Interviewer: Which surface does the binder cover? The target is a Uma2 family endonuclease from Cyanophyceae: MKTQGTGYATAITLTQKLLEKQLGDKVLVRSQLPIQLGDSQPKSAIAVVVPDVLRYAGSHPVASEIYLLIEIADNNTLANDCEILGKRYARSKIEEYWVLDINGRQLHVFREPADDGYQSQMILSEDATVAILAFSNCTFTVREMLQP

The starting minibinder is: DKIEKVQKKFEELAKEGKGVVFKLRLKGGQKYVFPQSEDALKVLSKYLSKEDLAELEKAWKSVDINNPEDHRKLISLLISLLKK

Folding the sequences together gives this model.
Amino acid sequence: MKTQGTGYATAITLTQKLLEKQLGDKVLVRSQLPIQLGDSQPKSAIAVVVPDVLRYAGSHPVASEIYLLIEIADNNTLANDCEILGKRYARSKIEEYWVLDINGRQLHVFREPADDGYQSQMILSEDATVAILAFSNCTFTVREMLQP
Amino acid sequence: DKIEKVQKKFEELAKEGKGVVFKLRLKGGQKYVFPQSEDALKVLSKYLSKEDLAELEKAWKSVDINNPEDHRKLISLLISLLKK
Repeated sequence: MKTQGTGYATAITLTQKLLEKQLGDKVLVRSQLPIQLGDSQPKSAIAVVVPDVLRYAGSHPVASEIYLLIEIADNNTLANDCEILGKRYARSKIEEYWVLDINGRQLHVFREPADDGYQSQMILSEDATVAILAFSNCTFTVREMLQP
Repeated sequence: DKIEKVQKKFEELAKEGKGVVFKLRLKGGQKYVFPQSEDALKVLSKYLSKEDLAELEKAWKSVDINNPEDHRKLISLLISLLKK
């Protein structure tokens, strides 16, 4: 489990508030809670999943219930989150995975999962915009997920 | 060749951290880097005719940043133009 400094905690809070504001009841946003990947139950920084709360009273979200996973990375964790964890999520068929680099102030967007990893990656500067594939009409500026 | 030279310069531009950088795997397994910037267009002007560059710029302007297939089409077009 990552040690949670104030930069990490701030990025989680900003991102969760942003997603809840823009997506409302279309999703459930879960932070630092488990997901179900085969026999393992890793925790993600943020998971955007099929609503509602009671859906997960008996089981954690599986890949088909996950619209987006987000990790928050610093200089020490960026490579692992993009390469190691990214390949794990791609093999598990997680359709969309983001890594927010709080030091570089960039967003890595991974899409098109395959057994050898995600086939598409974008690297977005803080003034760029993005939308979640499943909610293409809701756009975000990367800076909104980062402290000023 | 032209593709290799362009990719080396695009990788250098991608390290500058400005704008949007696409990294996509095409059919056949090769990954390509494409920074979406004016500097990338300036690099391409050294390798493409005015007509080919105009065709690429039109495709570039029609790209939905959130659609990987649009990114693939753009990169595939670039590769075909550089192979001419």

Designer: An exposed strand, target residues 118 to 124, and nearby loops. The binder's first strand pairs with it, and its fourth helix lies alongside. Residues numbered above 100 are the target's; the rest are the binder's. All structures and binding outcomes here are computed, not measured.

Interviewer: With the start as reference, does Gly19→Tyr with Arg72→Glu favour binding?

Designer: It strongly disfavours predicted binding, leaving no reliable pose. Gly19's backbone hydrogen-bonds to target Ser125, and Arg72 forms a salt bridge with Glu112. Reversing that charge plausibly brings repulsion, though tyrosine may contribute.

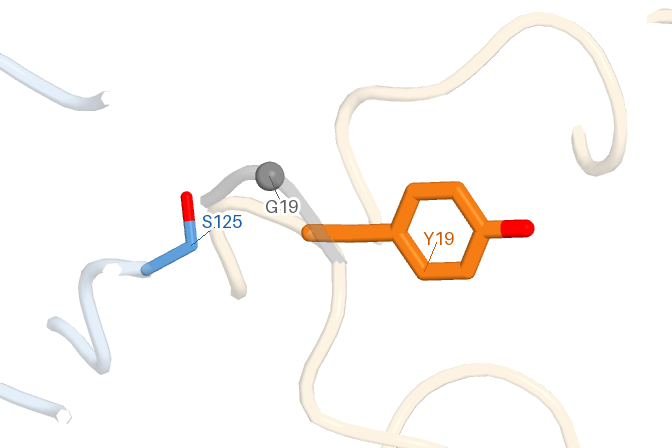
Gly19→Tyr near target Ser125, with the old side chain gray, the new orange and target residues blue. The close-ups each come from a single predicted structure, whose polar contacts are dashed; the text follows the consensus of the predictions, so the two can differ.

Interviewer: What affinity change is expected from Val20→Phe, Val21→Pro, Pro68→Leu and Arg72→Ala?

Designer: A large decrease, with no dependable pose. Proline lacks the backbone NH for pairing with target Ile123, and alanine cannot keep the salt bridge. Either could matter.

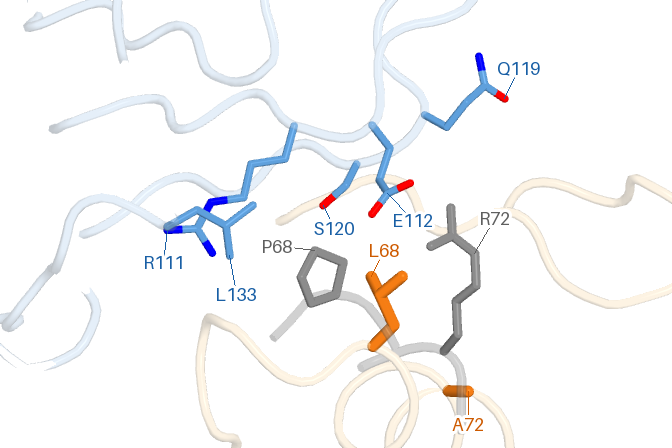
Pro68→Leu and Arg72→Ala near target Glu112, Gln119 and Ser120.

Interviewer: I need a binder at least as good as the reference. Does Val21→Phe with Phe22→Met qualify?

Designer: No, it is predicted to fall far short. Phe21 adds packing against target Ile123, and Met22 still meets Met122. Binder Glu69 nears the like-charged Glu112, but the contacts hardly explain such a drop.

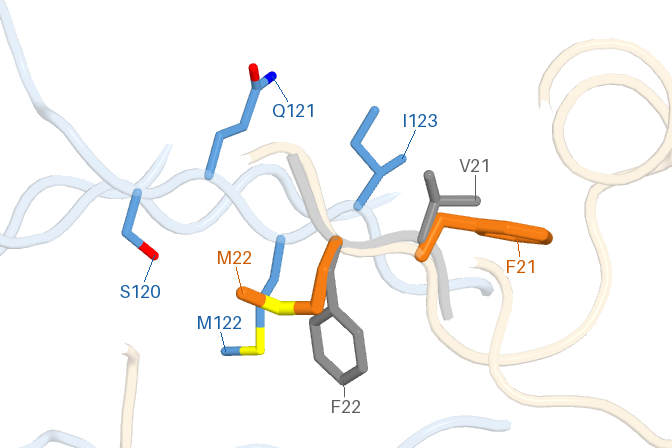
Val21→Phe and Phe22→Met beside target Met122 and Ile123.

Interviewer: Do Lys18→Glu and Leu24→Lys help or hinder?

Designer: They hinder predicted binding. Lys24 keeps leucine's contact with target Ser120 and adds a salt bridge to Glu112, while position 18 loses its faint touch on Ser125. Perhaps the bridge doesn't repay the cost of partly burying a charge.

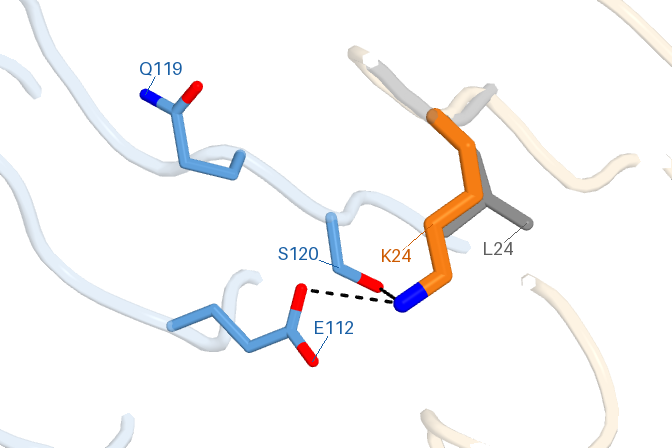
Leu24→Lys near target Glu112 and Ser120.

Interviewer: How should affinity respond to Val21→Ile, Lys23→Leu, Arg25→Gln and Pro68→Gly?

Designer: It is expected to fall. Strand pairing survives, but Gln25 lacks arginine's side-chain hydrogen bond to target Gln119, and glycine gives up proline's packing against Glu112 and Ser120. No single cause is isolated.

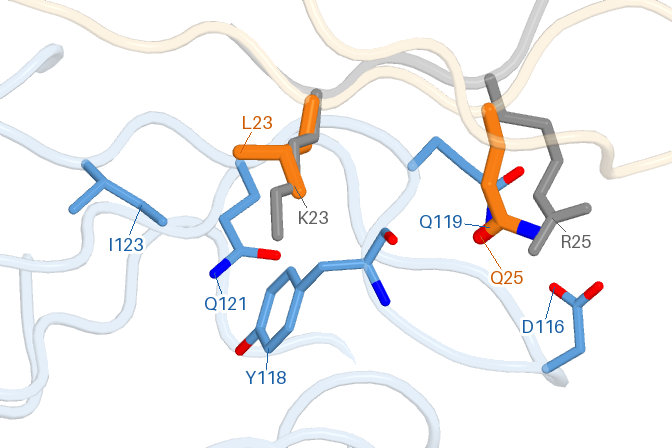
Lys23→Leu and Arg25→Gln along target Gln119, Gln121 and Ile123.

Interviewer: Does Gly17→Ala with Pro68→Arg measure up to the reference?

Designer: No, it falls short in the prediction. Arg68 gains a salt bridge to target Glu112, but its Ser120 packing goes, as does binder Asn66's backbone hydrogen bond to Arg111. Ala17 only grazes Gln106.

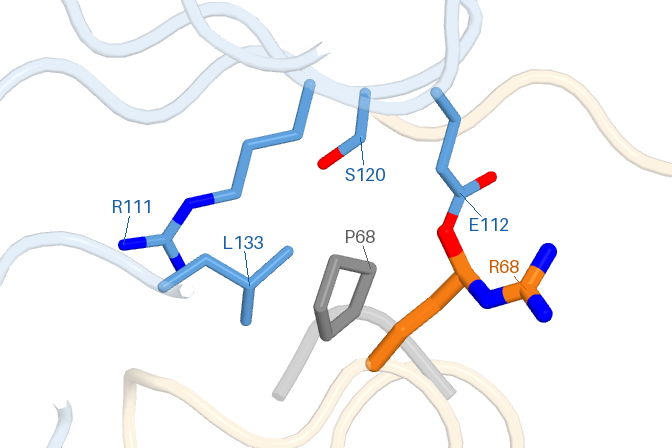
Pro68→Arg near target Arg111, Glu112 and Ser120.

Interviewer: Do Val20→Thr, Val21→Met, Lys23→Ile and Pro68→Gly favour binding or disfavour it?

Designer: Neither, the prediction suggests, so the reference stays. Met21 packs against target Ile123, binder Ile65 reaches Leu124, and Arg25 hydrogen-bonds to Gln121. These gains may offset lost packing at positions 23, 24 and 68 and a lost Gly19 hydrogen bond.

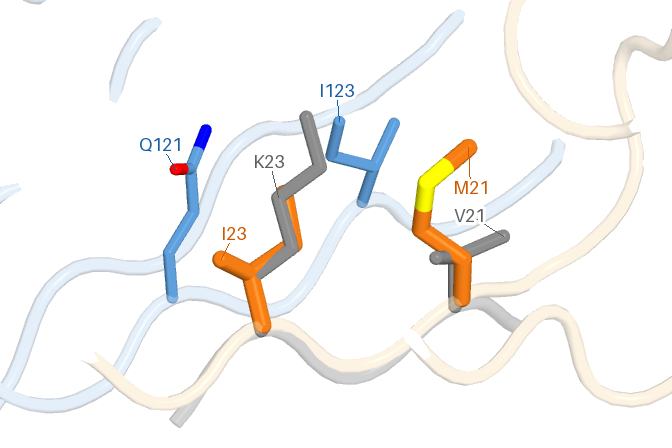
Lys23→Ile and Val21→Met beside target Gln121 and Ile123.

Interviewer: What is the expected effect of Gly17→Ala, Val21→Ile, Lys23→Glu and Pro68→Glu?

Designer: A steep decrease in affinity, with no trustworthy placement. Pro68 rests against target Glu112, so glutamate there may be repelled, though the other substitutions could share the blame.

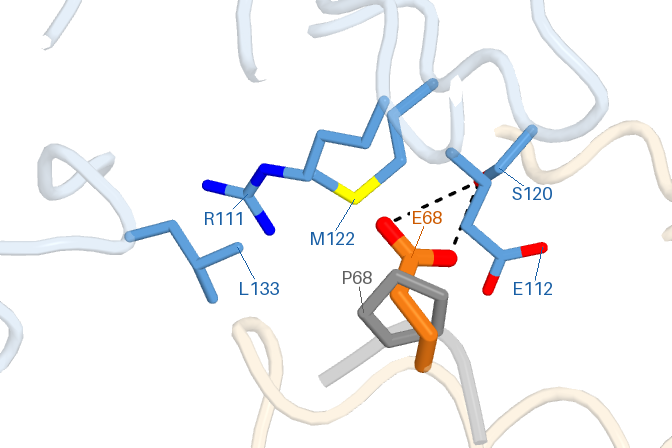
Pro68→Glu near target Arg111, Glu112 and Ser120.

Interviewer: Does Val20→Asn with Leu24→Val clear the bar?

Designer: Yes, it is predicted to surpass the reference, and replaces it. Asn20 keeps valine's packing against target Leu124 and hydrogen-bonds to Ser125's backbone and side chain, although Gly19 loses a backbone bond there. Val24 still meets Ser120, while binder Val21 and Ile65 gain packing. An amide seems suited to this polar loop, but the substitutions share the credit.

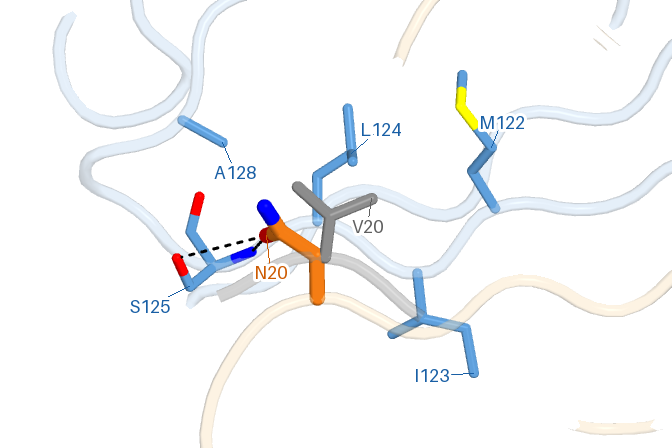
Val20→Asn beside target Leu124 and Ser125.

Interviewer: Is binding helped by Gly17→Leu with Lys23→Gln?

Designer: Predicted binding suffers badly. Gln23 adds a hydrogen bond to target Gln121, but Leu17 leaves Gln106, and Asn20 loses its Leu124 packing and its bond to Ser125's backbone. Replacing the flexible glycine may reshape the binder's loop.

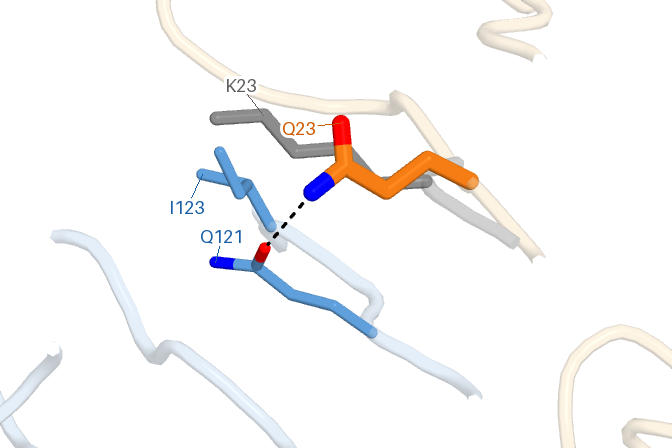
Lys23→Gln beside target Gln121 and Ile123.

Interviewer: What affinity change is expected with Ile3→Val, Val6→Ala, Lys23→Ile and Leu41→Arg?

Designer: An increase, making this design the reference. Only position 23 touches the target: isoleucine packs against both Gln121 and Ile123, where the reference's lysine reaches only Gln121. Binder Asn66 gains a hydrogen bond to Arg111, while Val24 and Arg25 lose contacts. Isoleucine suits a strand and a hydrophobic neighbour, but the distant substitutions may contribute.

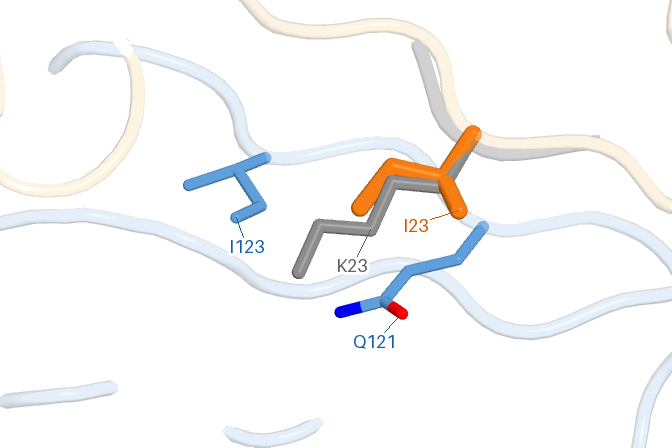
Lys23→Ile against target Gln121 and Ile123.

Interviewer: Is the design with Val33→Met and Asp39→Glu at least as good?

Designer: Yes, it is predicted to be better and becomes the reference. Neither position steadily contacts the target, before or after. Binder Arg25 gains a salt bridge with target Asp116, so the effect may be indirect.

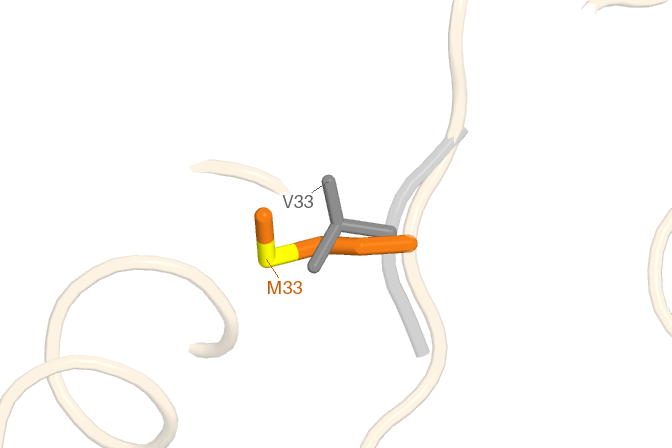
Val33→Met, with no target residue close enough to be drawn.

Interviewer: Do Phe22→Gln, Arg25→Glu, Lys31→Arg and Asn67→Tyr favour binding?

Designer: They heavily disfavour it in the prediction. Gln22 only brushes target Met122, which phenylalanine packs against, and Glu25 turns the Asp116 salt bridge into a meeting of like charges. Those losses probably outweigh Arg31's new hydrogen bond to Tyr118's backbone. Tyr67 makes little contact.

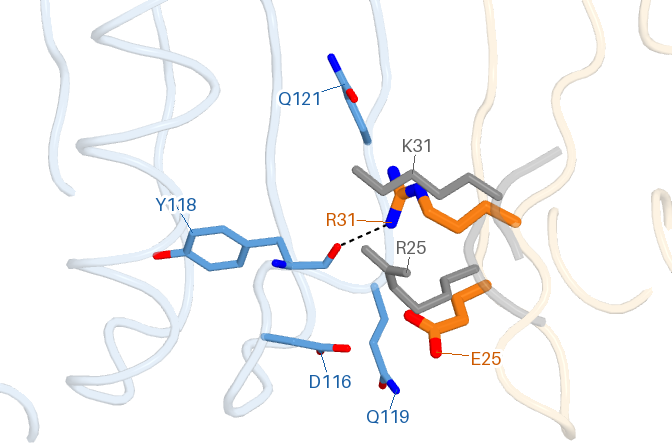
Arg25→Glu and Lys31→Arg near target Asp116, Tyr118 and Gln119.

Interviewer: How does expected affinity move with Lys31→Arg and Pro68→Ser?

Designer: Hardly at all, and the reference stands. Arg31 hydrogen-bonds to target Gln121, and Ser68 to Glu112. Proline's packing goes, as does packing by binder Phe22 and Asn66, apparently an even trade.

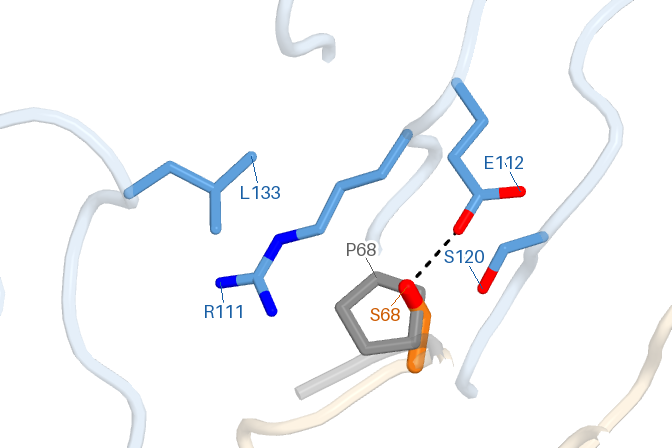
Pro68→Ser near target Arg111, Glu112 and Ser120.

Interviewer: Can Ala59→Phe with His71→Val match the reference?

Designer: No, its predicted binding is weaker. His71 packs against target Met122, which the shorter valine seems unable to reach, and binder Ile23 and Pro68 lose some packing too. Position 59 is off the interface but could act through the fold.

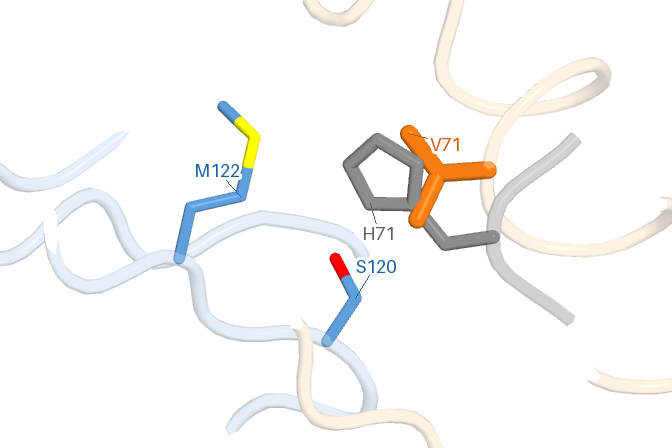
His71→Val near target Ser120 and Met122.

Interviewer: Does Val21→Ile with Arg25→Tyr favour binding or disfavour it?

Designer: The prediction disfavours it. Ile21 keeps valine's contacts with target Ile123. Tyr25 still pairs and packs with Gln119 but cannot form the Asp116 salt bridge, the likelier cause.

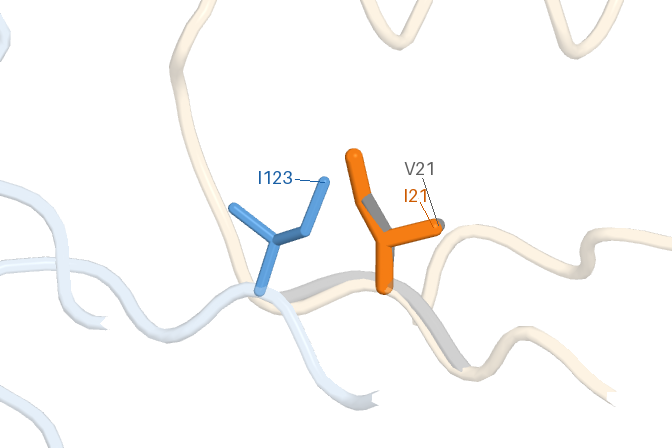
Val21→Ile beside target Ile123.

Interviewer: Which design is best overall?

Designer: The one carrying Ile3→Val, Val6→Ala, Val20→Asn, Lys23→Ile, Leu24→Val, Val33→Met, Asp39→Glu and Leu41→Arg. It is predicted to bind far better than the start, with a confidently modelled interface. Its sequence is: DKVEKAQKKFEELAKEGKGNVFIVRLKGGQKYMFPQSEEARKVLSKYLSKEDLAELEKAWKSVDINNPEDHRKLISLLISLLKK

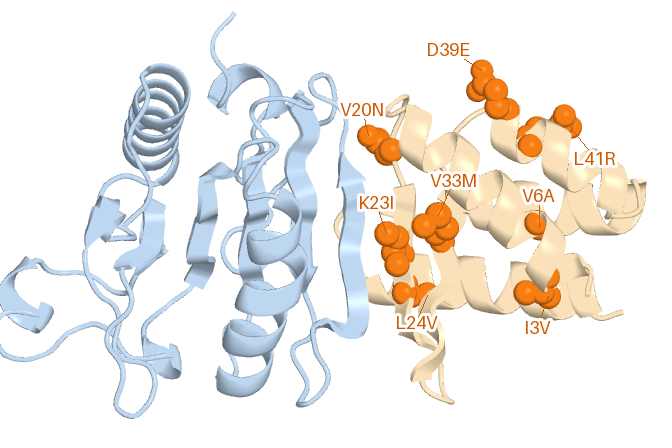
The whole final complex, target pale blue and binder pale orange, with side chains that differ from the start as orange spheres.

Interviewer: So what does this target want?

Designer: The predictions favour a binder strand whose positions 21, 23 and 25 pair with target Ile123, Gln121 and Gln119. They favour branched hydrophobic side chains at 21 and 23, rings at 22 and 71 against Met122, and asparagine at 20 for Ser125. Arginines at 25 and 72 complement Asp116 and Glu112, while Ile65 packs against Leu124 and Asn66 hydrogen-bonds to Arg111 and Ala131. Position 68 seems to suit something compact and uncharged.

Since substitutions always come in groups, the warnings are inferences: avoid acids facing Glu112 or Asp116, proline within the pairing strand, and bulk at the loop glycines 17 and 19. An added salt bridge or hydrogen bond is no guarantee of better predicted binding, especially when existing packing is lost.